A helical minibinder for the N-terminal domain of Lon protease

A phenylalanine on a strand of the Lon protease N-terminal domain from Roseiflexus castenholzii sat at the center of this binding site. An arginine lay to one side, and a proline-containing loop leading into a helix lay to the other. All structures here were computed, and each effect described reflects how a prediction rated the interface, with nothing measured.

Target sequence: LPILPLNNVVLFPGMFLPLVVSGDTWVKLVDEAALATKMVGVFMRTQPGEGFDPLALARTGAVALIVRMLRLPHGAVQILVQGQARIQIRQLIVTEPYPQARVAIHRDPAVLSVEVSGLARAALAAFQQIIQLSPTLPDELAIVAANTAQPGMLADLIAANLNLKPEDQQLVLDTLDVQERLRQVLSFLERER

Starting 63-residue binder: MEFENPEDQIKMLKEMIKDLEKELRETDDPEEKKLLLKMIGYFVIKIKILERIIEEEKKEKEE

Predicted starting complex, target first:
């Protein structure tokens, strides 16, 4: 899986993220992925930069599908990606011409406990209250959240839209257990009140 | 590898919506229609958020 490092941005499963890709290494990565699987692994850097340092990547990233691609002036490429699942790097295979790795894919369980269902309802209610009081979050977001049946996806949706610092969004992405993820999101919701 | 300001993000998202709407008119595949509508919906919400962020920043500067 080609590995595309990101600065100051987190991609959640199910979410769309527009990116401007620049630099010969990363443009080559995207160009070749678009002609092959259209899949890339995106990871936030622990410190913003331009290169690849496997020791300076967040623990968890997302496997993403390239759904659109537009060539820009000056050699840059604009892409739209959709997050598919959480991933963690298991083995770096090569670093040239761009990093490629084997990854472990983590998916939320299909069957979740009654406690998780209760946490999801509490998170939805708290998020809807914040939307109601927010000058920036549109009412349509409350409808999208109410129609998000999967508790782990609801947690991700909330984290993506709470205007959290990237580091706080990364903490949510790093939380593989859905119950813990919902509790973490509830904690952020309480702070935003 | 990121969009730095809200105005440039809005411009890009509007251009993407225009292209998606064209594809929506041209496709007959129900699964592709679903994906296109989901993407358009996501971008409409994102644009509203960004527009409101710009408006709130204006209010802070005026205060």
């Amino acid at each position: 899986l080609p590995i595309l490092p990101l600065n100051n941005v987190v991609l959640f499963p199910g979410m769309f993220l527009p990116l401007v890709v620049s630099g010969d290494t990363w443009v080559k990565l995207v160009d070749e992925a678009a002609l092959a699987t259209k899949m890339v692994g995106v990871f936030m850097r622990t410190q913003p930069g331009e290169g690849f340092d496997p020791l300076a990547l967040a623990r968890t990233g997302a496997v993403a599908l390239i759904v659109r691609m537009l060539r820009l002036p000056h050699g840059a490429v604009q892409i739209l990606v959709q997050g598919q699942a959480r991933i963690q790097i298991r083995q770096l295979i090569v670093t040239e011409p761009y990093p490629q790795a084997r990854v472990a894919i983590h998916r939320d369980p299909a069957v979740l406990s009654v406690e998780v269902s209760g946490l999801a309802r509490a998170a939805l209610a708290a998020f809807q209250q914040i939307i109601q009081l927010s000058p920036t979050l549109p009412d349509e977001l409350a409808i999208v959240a109410a129609n998000t049946a999967q508790p782990g996806m609801l947690a991700d949706l909330i984290a993506a839209n709470l205007n959290l610092k990237p580091e706080d969004q990364q903490l949510v992405l790093d939380t593989l257990d859905v119950q813990e993820r919902l509790r973490q999101v509830l904690s952020f919701l309480e702070r935003e009140r | 590898m990121e969009f730095e300001n809200p105005e440039d993000q809005i411009k890009m998202l509007k251009e993407m919506i225009k292209d998606l709407e064209k594809e929506l008119r041209e496709t007959d595949d129900p699964e592709e229609k679903k994906l296109l509508l989901k993407m358009i919906g996501y971008f409409v919400i994102k644009i509203k958020i960004l527009e409101r962020i710009i408006e709130e920043e204006k209010k802070e500067k005026e205060e």

The binder's first helix lay against target P18, Q78, L80 and R68. Its second ran across target F16 to the loop from P135 to P138 and nearby E140. Each round made swaps in the best design so far and was compared with it.

The first round, M12I+L20E+I45Y+K48Q, ranked far lower and was dropped. Binder M12 had rested on target P18 and Q78, I45 on target E140 and L141, and K48 had formed a salt bridge with E140. The variant could not be placed reliably on the target, leaving the responsible swap unknown.

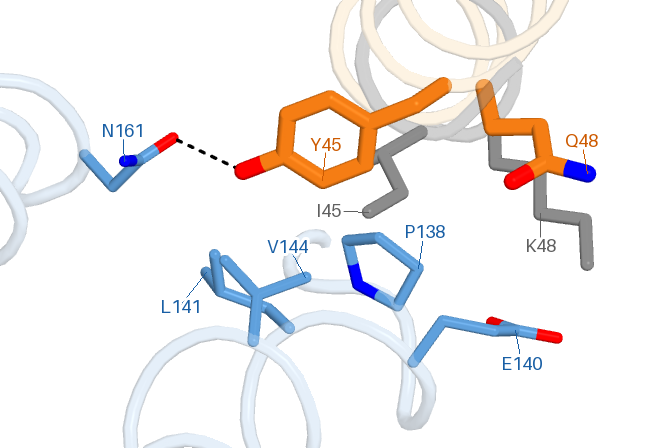
I45Y and K48Q near target P138, E140 and L141, with old side chains gray, new ones orange and target residues blue. Each close-up shows one of several predicted models, with close polar atoms joined by dashes; the text goes by what most predictions agree on, which may be fewer bonds.

M39I+R52Q was predicted to weaken binding, again with an uncertain placement. Binder M39 had touched target F16 and V67, while R52 lay along the target loop and hydrogen-bonded to the L137 backbone. A shorter glutamine might not reach that far, but either swap could have contributed.

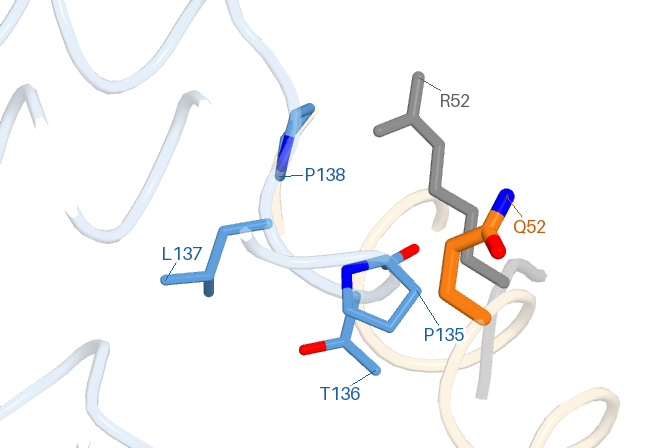
R52Q beside target P135, T136, L137 and P138.

E4K+M39I ranked higher and became the best design so far. Binder I39 kept the contact with target F16 and traded V67 for L80, hydrophobic neighbors that suit isoleucine. Binder K4 only grazed target V20, and binder E32 gained a salt bridge to target R68. Since both rounds included M39I, suspicion for the previous loss fell on R52Q, although E4K clouded the comparison.

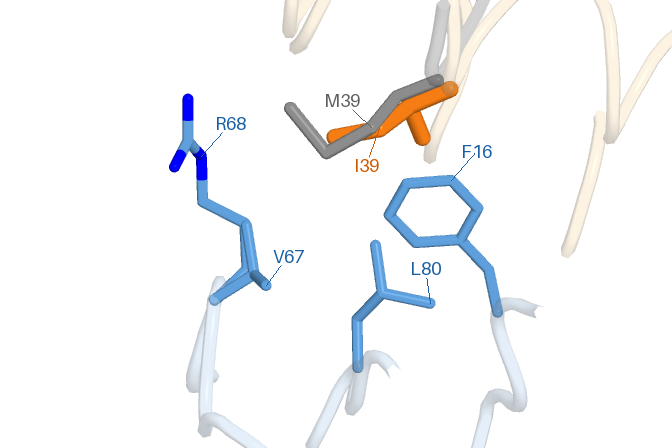
M39I among target F16, V67, R68 and L80.

Next, M16I+E23M was predicted to strengthen binding and was kept. Binder residue 16 shifted from target L80 to P18 and Q78, and binder F43 gained contact with target F16 and P18. Binder M23 lay against target R68, whose salt bridges to binder E23 and E32 gave way to one with D19. Better hydrophobic packing may have outweighed the loss of binder Y42's hydrogen bond to the target F16 backbone.

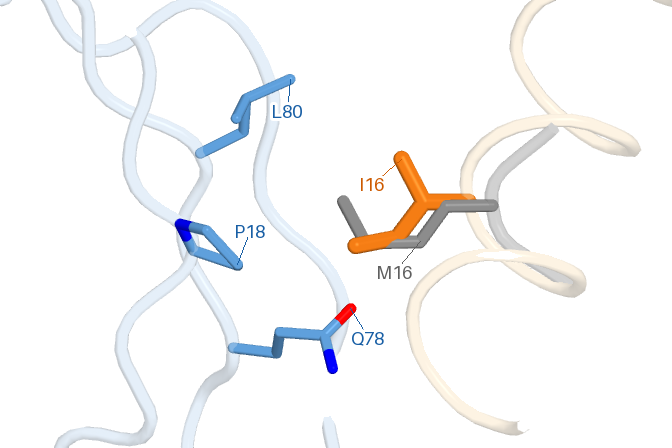
M16I near target P18, Q78 and L80.

With Y42D+I49Y, the design ranked lower. Binder Y42 had covered target M15 and F16, whereas the small, charged aspartate hardly reached F16. Binder Y49 added target T136 to its contacts with L137 and P138, but binder R52 lost P138. Uncovering the hydrophobic patch was a plausible cost.

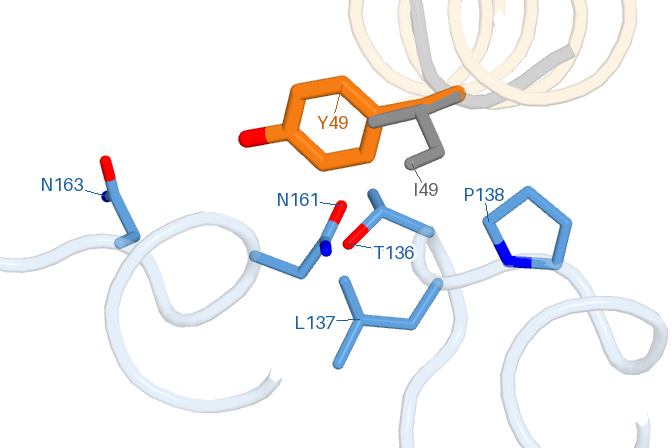
I49Y beside target T136, L137 and P138.

K18R+M23D+L36D+Y42F ranked higher, and all four swaps were carried forward. Binder F42 covered target M15 and F16 as tyrosine had, without needing a hydroxyl. Binder D23 replaced D19 as the salt-bridge partner of target R68, D36 came just within reach of that arginine, and binder R18 stayed off the interface. Acids beside a positive charge made chemical sense, though no swap was tested alone.

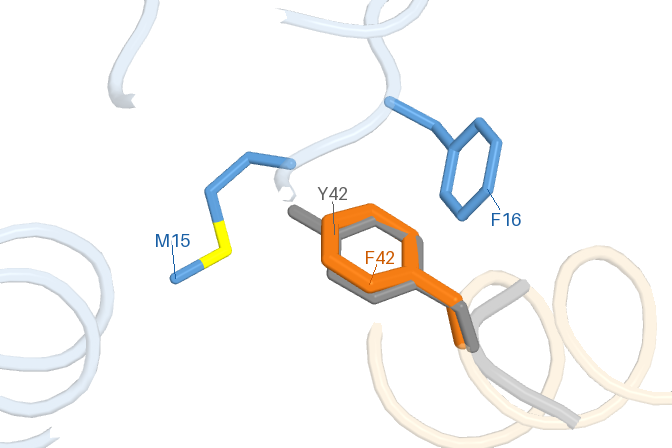
Y42F against target M15 and F16.

Predicted binding weakened sharply with I39R+F43D+I49K+E56Q, and no dependable complex emerged. Binder I39 and F43 had covered target F16 and L80, I49 had met target L137 and P138, and E56 had touched target P135. Charges at the three hydrophobic positions were probably hard to bury.

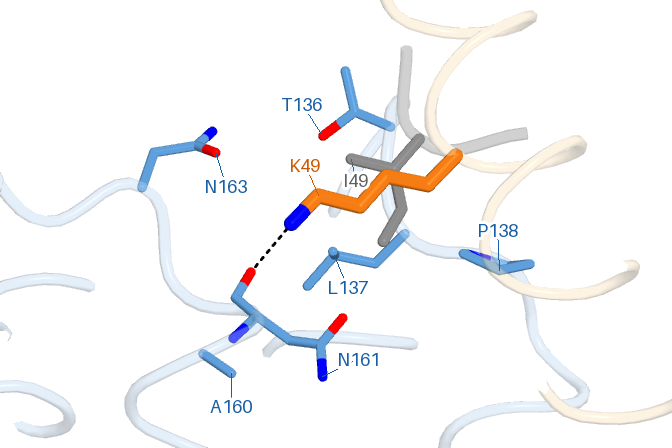
I49K near target T136, L137 and P138.

L20M, on its own, ranked far lower. Both side chains at binder position 20 lay against target R68. Binder D19 regained its salt bridge to R68 and binder F3 lost target V9, but these shifts hardly explained so large a drop. The longer methionine may have crowded the arginine.

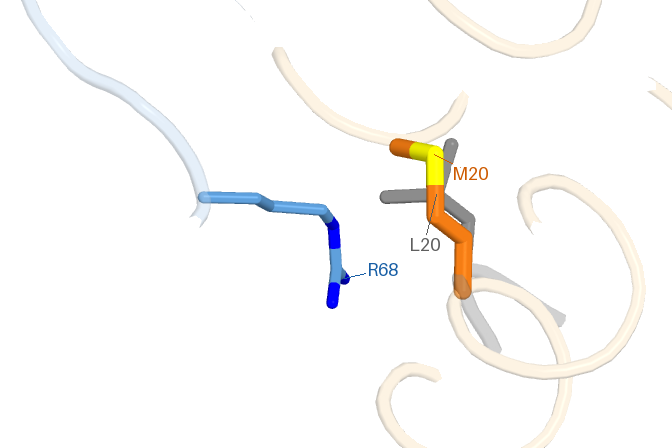
L20M beside target R68.

M1F+L35V was predicted to weaken binding. Binder M1 had nestled against target L4 and W26, with a backbone hydrogen bond to target V20, whereas F1 only brushed target N7 and V20. The shorter binder V35 no longer reached target F16. Each swap thus gave up hydrophobic contact.

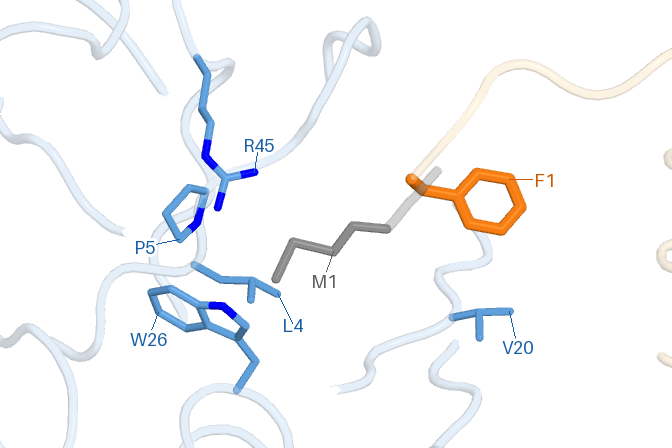
M1F near target L4, V20 and W26.

The ranking fell steeply with I16T+K38Y. Binder T16 exchanged packing on target P18 for a hydrogen bond to target Q78, while Y38 touched target F16 as lysine had. Binder K48 also lost its packing against target E140. The new polar contact may have been poor compensation, or the tyrosine may have disturbed the fit.

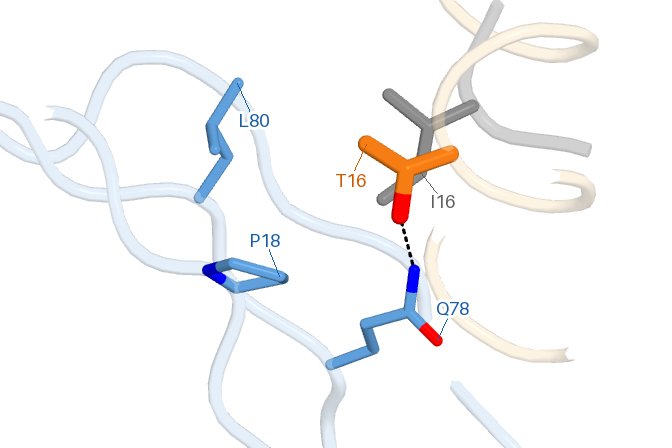
I16T near target P18, Q78 and L80.

L13Q left the ranking essentially unchanged and was not kept. Binder L13 had only skimmed target P18, so little was lost when glutamine made no lasting contact.

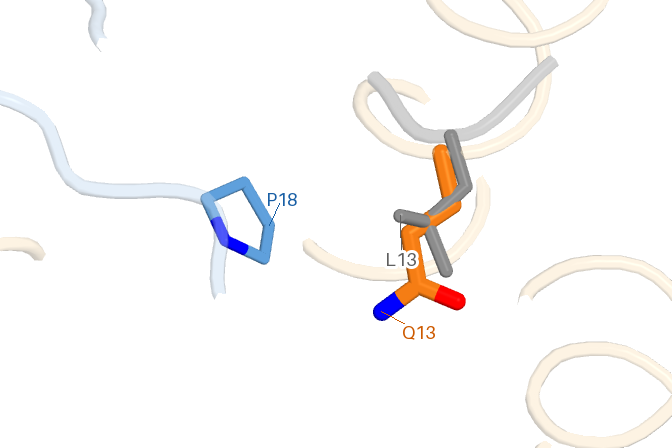
L13Q near target P18.

D36Y+K48N also ranked about level and was set aside. Binder residue 36 lost its marginal contact with target R68. Binder N48 still touched target P138 but gave up E140, while binder E56 picked up target T136. The salt bridge to E140 appeared dispensable here, perhaps because water competes well for such charges.

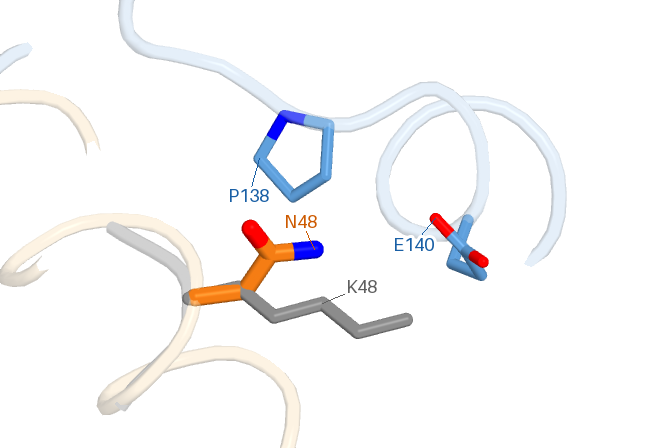
K48N beside target P138 and E140.

M1I+D23E+I49Y+R52T ranked far lower, with no trustworthy placement. The swaps altered binder M1 at target L4 and W26, the acid facing target R68, and both I49 and R52 on the target loop. Threonine was probably too short to reproduce arginine's backbone hydrogen bond, but its share of the loss could not be separated.

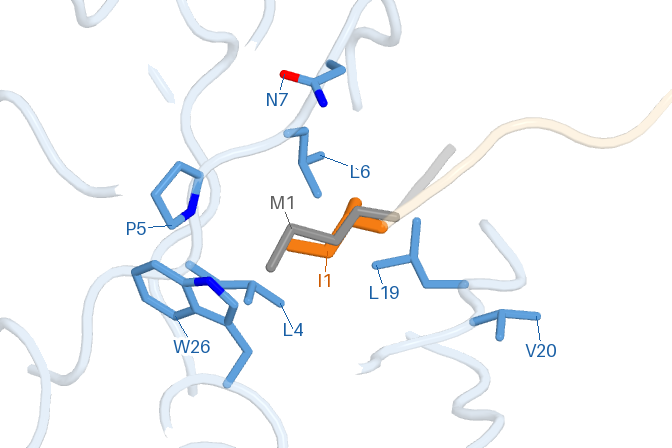
M1I near target L4, V20 and W26.

D23N+K38Q made little difference to predicted binding and was not adopted. Neutral binder N23 lost the salt bridge and scarcely met target R68, while binder Q38 still lay on target F16. Neither charge seemed essential, and residue 38 probably touched the ring through its carbon chain.

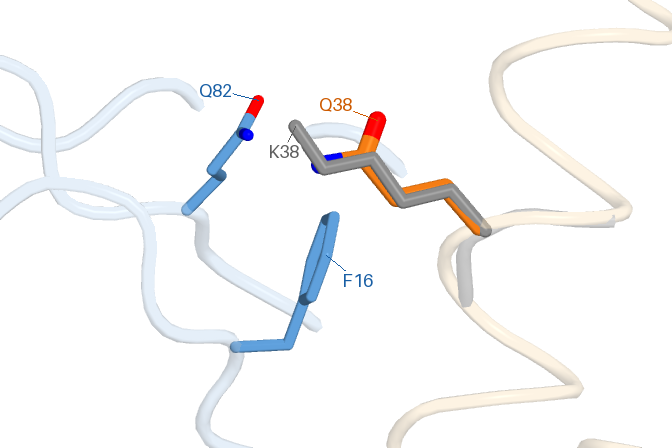
K38Q near target F16 and Q82.

The single swap L20A was predicted to strengthen binding and gave a new best design so far. Binder L20 had pressed against target R68, whereas alanine made no steady contact. Together with the L20M result, this suggested that a small side chain left the arginine room to settle among the binder's acids. Binder F3 lost target V9 in both variants, so that change could not explain their opposite outcomes.

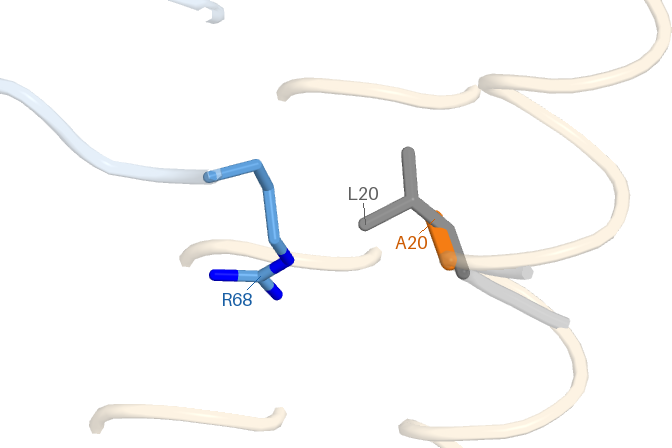
L20A beside target R68.

M12H ranked about the same, and methionine stayed. Histidine at binder position 12 touched the same target P18 and Q78, a partly polar surface that apparently accepted either side chain.

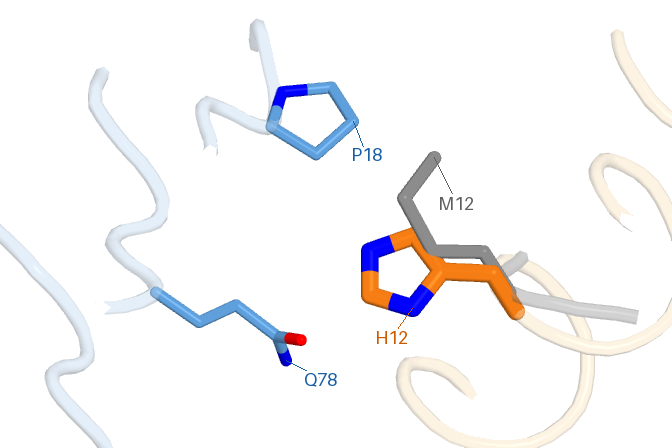
M12H against target P18 and Q78.

M1E+M12H+E32I+R52K ranked lower. Binder E1 barely reached target V20, and H12 added a hydrogen bond to target Q78. Binder I32 could not keep the salt bridge that E32 had by then re-formed with target R68. Binder K52 lay along the target loop without the hydrogen bond to the L137 backbone. As M12H alone had been neutral, the lost polar contacts were likelier causes.

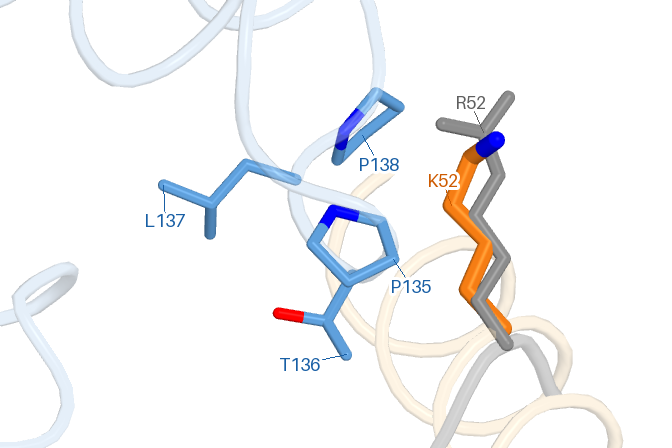
R52K along target P135, T136, L137 and P138.

The best design overall was therefore the one from the L20A round. It carried E4K+M16I+K18R+L20A+E23D+L36D+M39I+Y42F, ranked far higher than the start and had a confidently predicted interface.

Final binder: MEFKNPEDQIKMLKEIIRDAEKDLRETDDPEEKKLDLKIIGFFVIKIKILERIIEEEKKEKEE

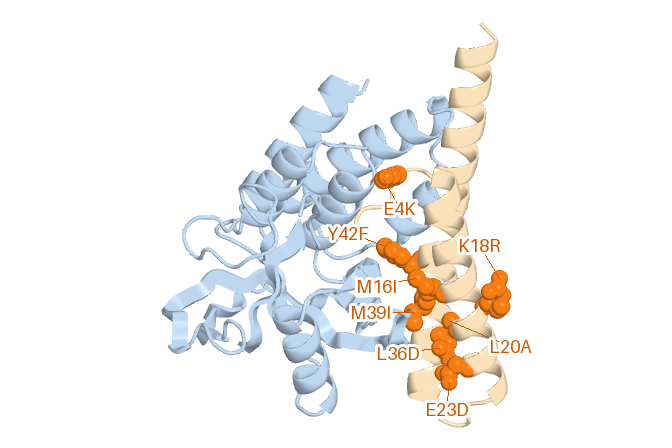
The final complex, with the target pale blue, the binder pale orange and side chains that differ from the start as orange spheres.

The predictions favored hydrophobic cover for target M15, F16, P18 and L80, supplied by binder I16, L35, I39, F42 and F43. Around target R68 they favored acids, with binder D23, E32 and D36 all forming salt bridges in the final model, and a small residue at binder position 20, the clearest single-swap lesson. At the target loop they favored binder I49 against L137 and P138, and R52 reaching the L137 backbone. Every variant replacing I49 or R52 ranked lower, though always with other swaps present.

Binder positions 12, 13, 38 and 48 tolerated some polar replacements, and individual salt bridges could be spared. The changes to avoid, by these predictions, were charged or shortened side chains over the hydrophobic patch, extra length at position 20, and loss of the arginine that hydrogen-bonded to the loop.